# Side-chain swaps in a nanobody against molybdopterin-guanine dinucleotide biosynthesis protein A

The target is molybdopterin-guanine dinucleotide biosynthesis protein A from Nitrosomonadales.

Target sequence: MRATTNTEQNQAAGIIPWRVLKVNALPVFQLSVQFIDGTEGIVDMAAFLRRDCGIFESLRDAGMFSTAHIENGAVTWENGLDLAPDRMYDELQNAEVYVVR

Starting nanobody, numbered sequentially along the chain: QVQLVESGGGLVQAGGSLRLSCAASGLTLSTYASGWFRQAPGKEREFVAAIDLEGDPIYADSVKGRFTISRDNSKNTQYLQMNSLKPEDTAVYYCAAVARVPGRRRQYEGYWGQGTQVTVSS

Backbone model:
Amino acid sequence: MRATTNTEQNQAAGIIPWRVLKVNALPVFQLSVQFIDGTEGIVDMAAFLRRDCGIFESLRDAGMFSTAHIENGAVTWENGLDLAPDRMYDELQNAEVYVVR
Amino acid sequence: QVQLVESGGGLVQAGGSLRLSCAASGLTLSTYASGWFRQAPGKEREFVAAIDLEGDPIYADSVKGRFTISRDNSKNTQYLQMNSLKPEDTAVYYCAAVARVPGRRRQYEGYWGQGTQVTVSS
Repeated sequence: MRATTNTEQNQAAGIIPWRVLKVNALPVFQLSVQFIDGTEGIVDMAAFLRRDCGIFESLRDAGMFSTAHIENGAVTWENGLDLAPDRMYDELQNAEVYVVR
Repeated sequence: QVQLVESGGGLVQAGGSLRLSCAASGLTLSTYASGWFRQAPGKEREFVAAIDLEGDPIYADSVKGRFTISRDNSKNTQYLQMNSLKPEDTAVYYCAAVARVPGRRRQYEGYWGQGTQVTVSS
């Protein structure tokens, strides 16, 4: 086992693949996303938002949902909510659509 | 070429009913999520109802119990049955869908119809 490069070197070289580069809020509570390595797909939040989703309930408002943008490689809304990009990345390796549960 | 065409709007008295239709071409509605939004003068476009990717309906709180979304896959058409209409339902109603961009892999876009006017008189 060898030592890996430090976090700064990995980030500078683009080794962290789950950084989201682009997001677009689409109708029916979906997000189109593209990661720095070119991976892209759909994050479908409709099922998650229909159930008890805690602090995410504010995203049921289409206006708030449409504020989705990228901060620090993650999908973020204007009310400060964000999504962890690593799970999103892993799911999109094997499917075009990640249905959030 | 993706196209969504709404019809069925019009003038109706409060308490009345209307059925909106949205015929799709260039995409297969049963494969994607689709729904209805509306925009009243001077207001932002707001969500009304949708059918998600699993085929389940979603409704805005303001229309639950009064509106019903459905889809006829053989006609590639979605419908919005609007009952117990109120003056505050007055708006342009837009059909919307999310579908893969033709000729692209894993790229999706939102598509919108031109809208149909619904006016509910008091």

All structures and binding changes here are computed predictions, unconfirmed by measurement.

## I58L + Y108R

In the binder, Ile58 of CDR2 rests against target Ala46 and Arg50, while Tyr108 of CDR3 lies on target Ile42 and hydrogen-bonds to Glu96. For I58L + Y108R, the prediction is improved binding relative to the start, and this variant becomes the running best.

Leu58 now meets target Phe29, and Arg108 keeps the Ile42 contact. Binder Gln107 gains a hydrogen bond to target Glu40, while binder Asp56 loses its salt bridge to target Arg50. Leucine against an aromatic ring and arginine near acidic residues are both plausible gains, but their effects cannot be separated.

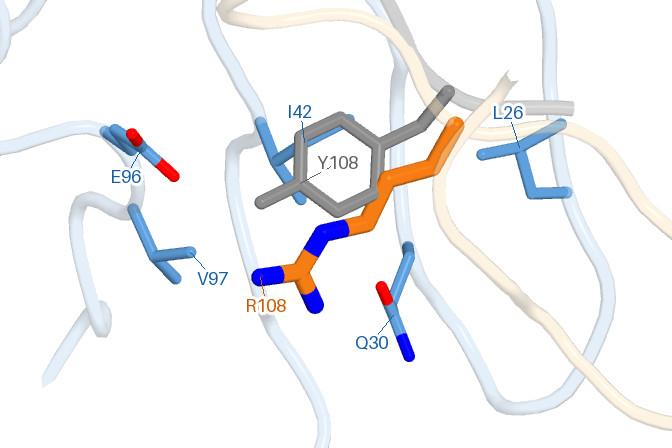
Y108R near target Ile42 and Glu96, with the old side chain gray, the new one orange and target residues blue. Dashes in these pictures mark polar contacts in a single prediction; the description keeps to bonds found in a majority of the models.

## D56S + G110A

Binder Asp56 in CDR2 makes a backbone hydrogen bond to target Arg50, and binder Gly110 in CDR3 grazes target Leu26 and Pro27. With D56S + G110A, predicted binding goes down sharply, so neither swap is kept.

No reliable bound structure emerges. Serine removes a negative charge near target Arg50, and alanine may disturb a backbone shape that glycine allows.

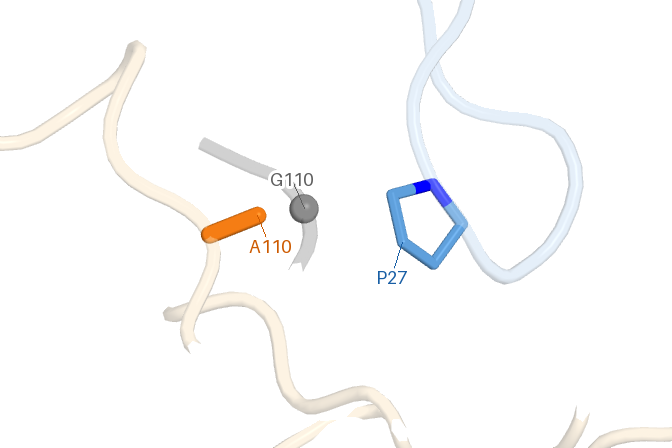
G110A beside target Pro27.

## A33T + G110L

Binder Ala33 in CDR1 sits against target Val28, and binder Gly110 lies at the edge of target Leu26 and Pro27. Relative to the running best, A33T + G110L is predicted to weaken the association greatly and is dropped.

The variant's placement is uncertain. Both swaps enlarge very small residues, so crowding is a reasonable guess.

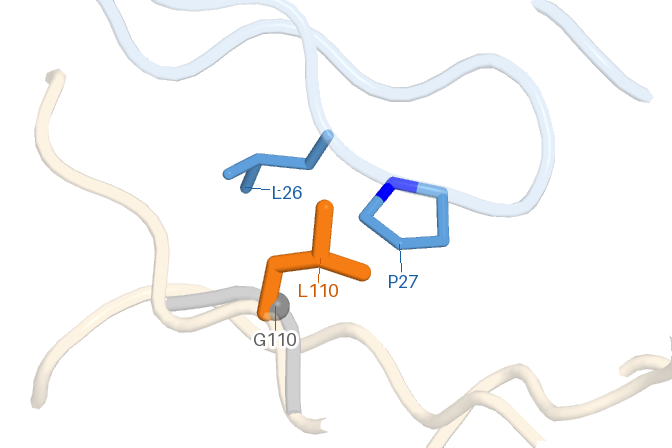
G110L near target Leu26 and Pro27, overlaid on the running best's pose.

## L53F + G110N

Binder Leu53 in CDR2 contacts target Gln30 and Asp44, while binder Gly110 skims target Leu26 and Pro27. For L53F + G110N, the computed call is much weaker binding, and the running best stands.

There is no dependable structure to inspect. The rigid ring may fit less well than leucine, or losing glycine may again be costly.

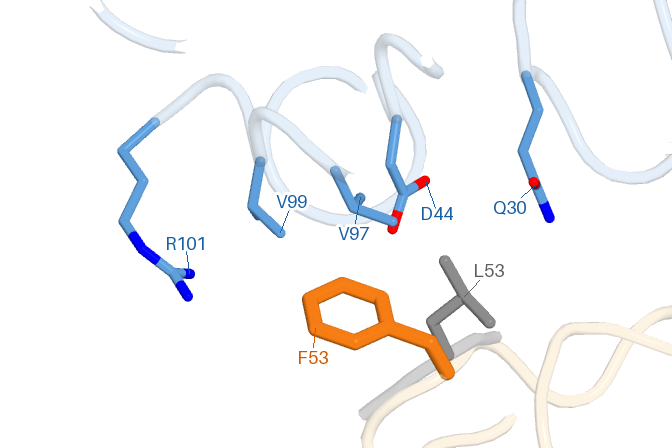
L53F near target Gln30, Asp44 and Val99, overlaid on the running best's pose.

## A33S + E54Y

Binder Ala33 touches target Val28, and binder Glu54 in CDR2 forms a salt bridge with target Arg101. With A33S + E54Y, expected binding falls steeply, and the pair is set aside.

The new contacts cannot be assigned. Tyrosine lacks the charge for the salt bridge, and serine brings a hydroxyl to a nonpolar contact, so either could contribute.

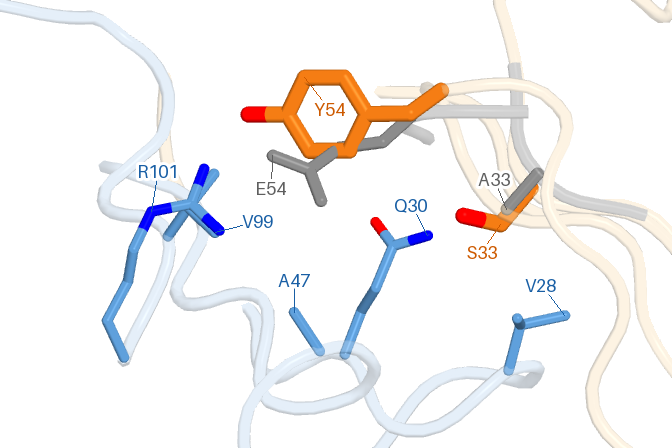
E54Y and A33S with target Val28 and Arg101, overlaid on the running best's pose.

## L53D + P57G

In the binder's CDR2, Leu53 leans on target Gln30 and Asp44, and Pro57 hydrogen-bonds through its backbone to target Arg50. Relative to the running best, L53D + P57G greatly weakens the modelled association and is discarded.

No clear binding arrangement is found. Binder Asp53 may repel target Asp44, and glycine may loosen a loop that proline restrains.

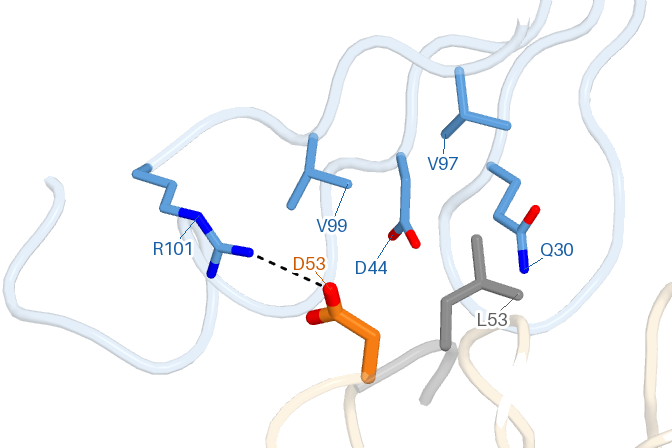
L53D near target Gln30 and Asp44.

## S34A + L53W

Binder Ser34 in CDR1 only brushes target Val28, whereas binder Leu53 rests on target Gln30 and Asp44. For S34A + L53W, the prediction is weaker binding, so the running best is retained.

Ala34 stays in marginal contact. Trp53 hydrogen-bonds to target Asp44 and lies against Val99. Binder Asp56 regains its salt bridge to target Arg50, and binder Arg108 adds a hydrogen bond to target Gln30. These apparently favorable contacts do not explain the decline.

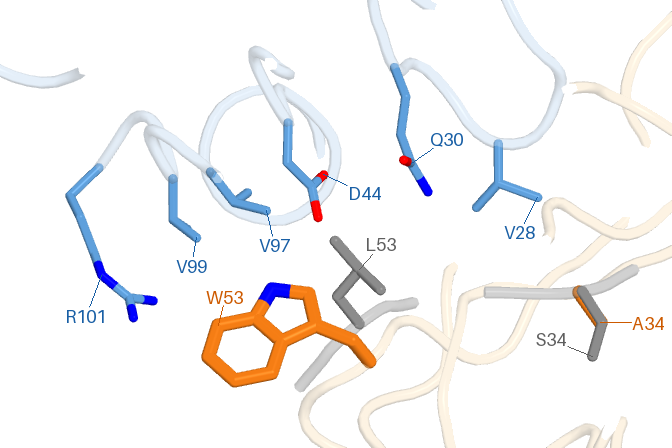
L53W and S34A with target Val28, Asp44 and Val99.

## V98K + R106K

In CDR3, binder Val98 nestles against target Leu26, Pro27 and Gln30. Binder Arg106 lies along target Glu40 and Glu96 and hydrogen-bonds to the target backbone at Leu92 and Ala95. With V98K + R106K, predicted binding drops heavily, and neither swap is carried forward.

The complex is too uncertain to read. Lys98 would bring charge to a largely nonpolar patch, while Lys106 keeps its charge but lacks arginine's spread of hydrogen-bond donors.

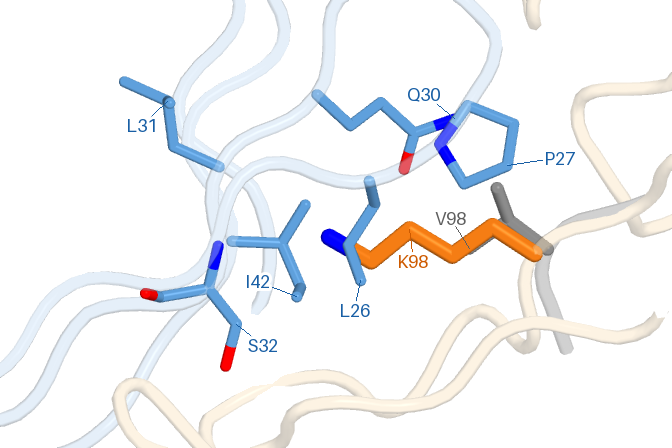
V98K near target Leu26, Pro27 and Gln30, overlaid on the running best's pose.

## V98L + R108L

Binder Val98 contacts target Leu26, Pro27 and Gln30, and binder Arg108 lies on target Ile42. Relative to the running best, V98L + R108L is expected to weaken the association greatly and is dropped.

Leu98 keeps Leu26 and Gln30 but loses Pro27, while Leu108 still meets Ile42. Binder Arg106 loses its hydrogen bond to the backbone of target Ala95. Binder Phe37 gains contact with target Val28, and binder Asp56 and Arg104 form salt bridges with target Arg50 and Glu40, respectively. Valine's compact shape or the charge at 108 may matter more than these additions.

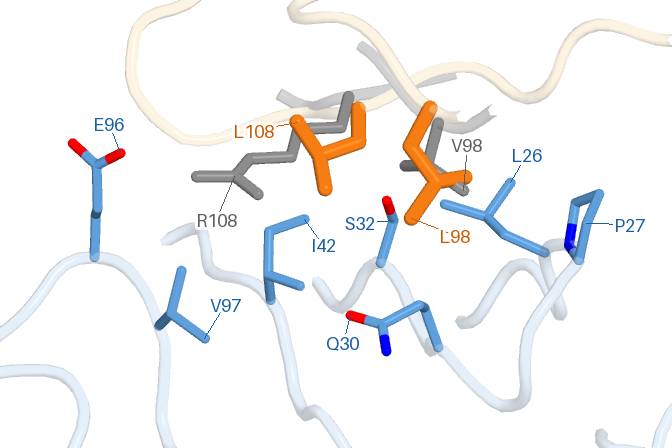
V98L and R108L with target Leu26, Pro27, Gln30 and Ile42.

## G35S + R106Y

Binder Gly35 in CDR1 scarcely reaches target Val28, while binder Arg106 engages target Glu40, Glu96 and nearby backbone. For G35S + R106Y, the computed call is far weaker binding, and the running best stays.

The binder cannot be placed with confidence. Tyrosine removes a positive charge from an acidic neighborhood, and serine may not fit where glycine does.

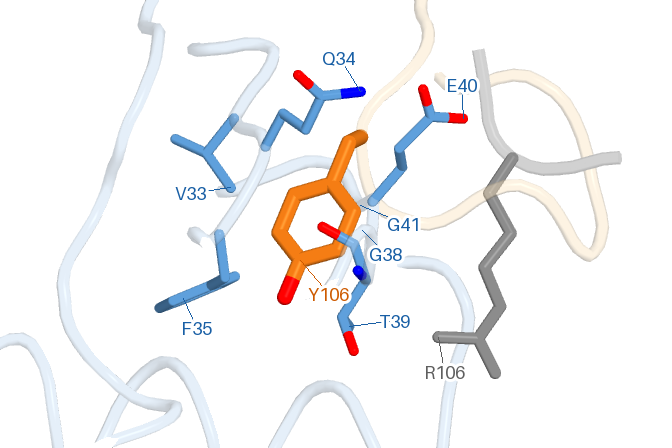
R106Y near target Gln34, Thr39 and Glu40, overlaid on the running best's pose.

## V98S + Q107Y

Binder Val98 covers target Leu26, Pro27 and Gln30, and binder Gln107 in CDR3 both touches and hydrogen-bonds to target Glu40. With V98S + Q107Y, modelled binding goes down sharply, so the pair is discarded.

No trustworthy contacts are available. Serine probably gives up nonpolar packing, and tyrosine may not reproduce glutamine's hydrogen-bond geometry.

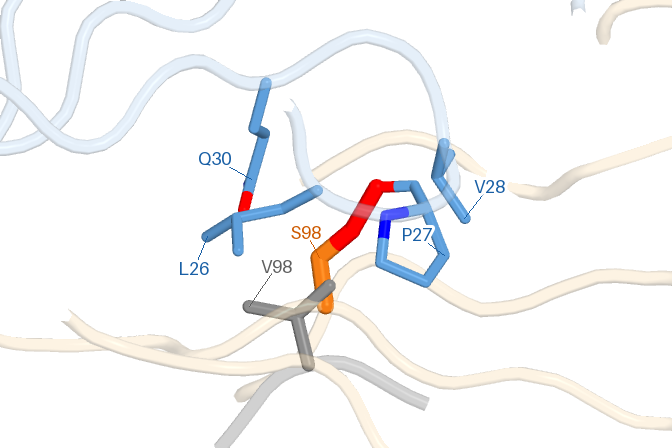
V98S beside target Leu26, Pro27, Val28 and Gln30.

## L29F + R105P

Binder Leu29 in CDR1 has no consistent target contact, and binder Arg105 in CDR3 only grazes target Glu96. Relative to the running best, L29F + R105P is predicted to strengthen the association, and both swaps are carried forward into a new running best.

Phe29 still has no regular partner, Pro105 remains marginal, and binder Arg106 stops resting on target Glu40. These contacts do not explain the gain. Proline may stiffen CDR3, or phenylalanine may support CDR1 from within.

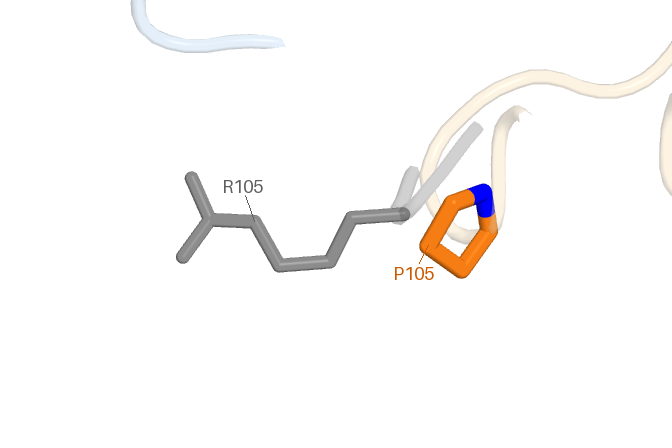
R105P, with no target residue close enough to be drawn.

## D52E + R106N

Binder Asp52 in CDR2 touches target Ala46 and forms a salt bridge with Arg50, while binder Arg106 now rests on target Glu96. For D52E + R106N, the prediction is much weaker binding than the running best, and neither swap is kept.

Glu52 sits near the like-charged target Asp44, and Asn106 contacts target Glu40. Binder Glu44 also approaches target Asp61. The binder loses Leu53's contact with target Asp44, Glu54's salt bridge to target Arg101 and Asp56's backbone bond to target Arg50. The longer acid may unsettle CDR2, although losing Arg106 could also contribute.

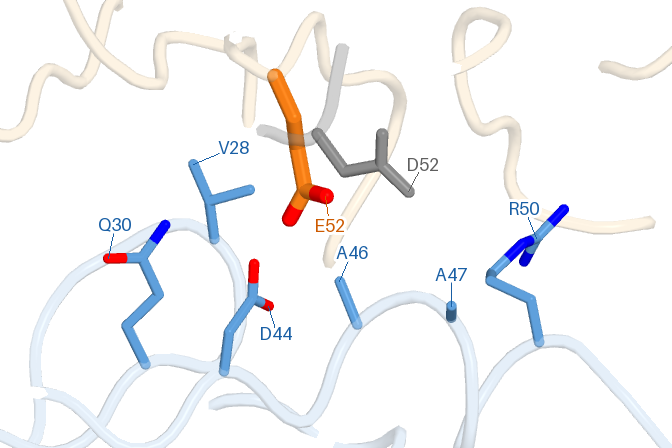
D52E near target Asp44, Ala46 and Arg50.

## P57R + G110S

Binder Pro57 makes a backbone hydrogen bond to target Arg50, and binder Gly110 lightly touches target Leu26 and Pro27. With P57R + G110S, expected binding falls steeply, and the running best stands.

Arg57 has no lasting target contact, while Ser110 presses against target Pro27. Binder Asp56 trades its backbone bond to target Arg50 for packing and a salt bridge, and binder Glu54 also pairs with that arginine. The new charge pairs may not make up for the lost backbone bonds, or replacing glycine may carry the cost.

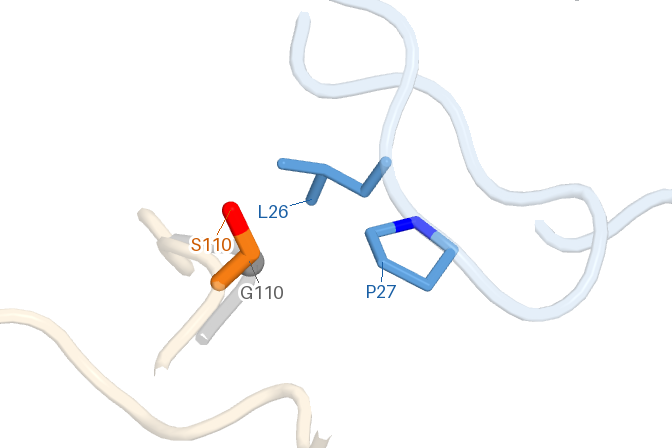
G110S beside target Leu26 and Pro27.

## S34Q + P57V

Binder Ser34 skims target Val28, and the backbone of binder Pro57 bonds to target Arg50. Relative to the running best, S34Q + P57V greatly weakens the predicted association and is set aside.

The bound arrangement is unresolved. Glutamine may crowd the end of CDR1, and valine lacks the ring that may hold CDR2 in shape.

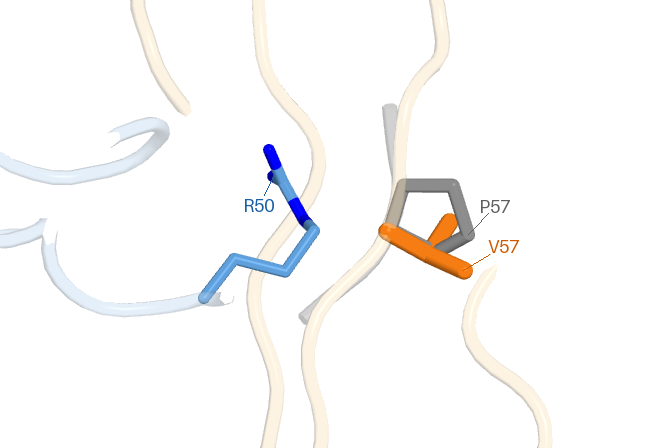
P57V near target Arg50, overlaid on the running best's pose.

## R106E + R108V

Binder Arg106 contacts target Glu96, while binder Arg108 lies on target Ile42 and, in this running best, forms a salt bridge with Glu96. For R106E + R108V, the computed call is far weaker binding, so the pair is dropped.

Glu106 only brushes target Glu40, and Val108 keeps Ile42 without the salt bridge. Binder Glu109 gains a hydrogen bond to target Asn24, but CDR2 loses contacts with target Phe29, Ala46 and Arg50. Removing two positive charges and adding a negative one probably suits this acidic surface poorly.

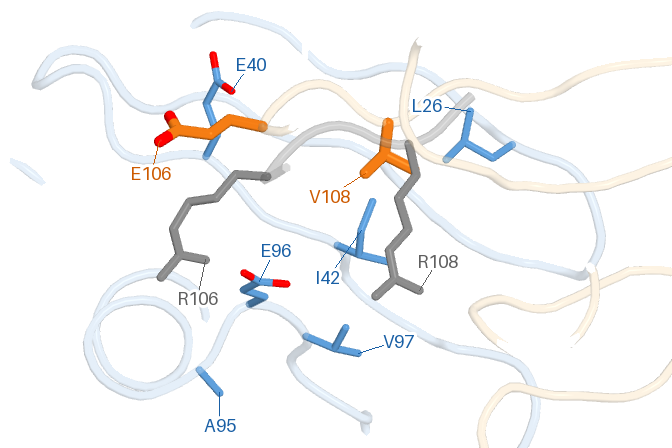
R108V and R106E with target Glu40, Ile42 and Glu96.

## I58L + Y108R + L29F + R105P

The overall best design carries these four swaps and is predicted to bind far better than the start.

Final sequence: QVQLVESGGGLVQAGGSLRLSCAASGLTFSTYASGWFRQAPGKEREFVAAIDLEGDPLYADSVKGRFTISRDNSKNTQYLQMNSLKPEDTAVYYCAAVARVPGRPRQREGYWGQGTQVTVSS

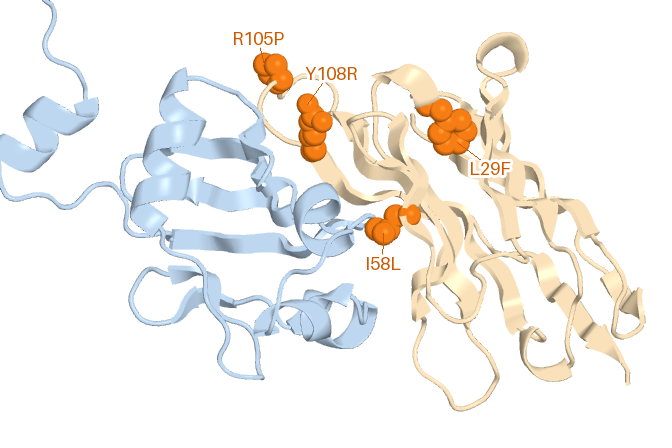
The whole final complex, with the target pale blue, the binder pale orange and side chains that differ from the start as orange spheres.

## What this target wants from a binder

The predictions favor close nonpolar packing over target Leu26 through Phe29. Binder Ala33, Ala50, Ala96 and Val98 supply compact side chains, joined by Phe37, Phe47, Leu58 and Trp112.

Around that patch, they favor complementary charge. Binder Asp52 and Glu54 pair with target Arg50 and Arg101, with Leu53 against target Asp44 and the backbone of Asp56 and Pro57 also holding Arg50. Binder Arg100, Arg106 and Arg108 gather at target Glu96. Binder Phe29 and Pro105 are favored together despite little direct contact, perhaps through loop shape.

Every variant changes two residues, so advice on single positions is an inference. Within that limit, the predictions argue against replacing binder Gly110, Pro57, Ala33 or Leu53, making Val98 larger or polar, and removing the arginines at 106 and 108. Even conservative swaps such as D52E and V98L deserve caution, and extra contacts alone do not ensure better predicted binding.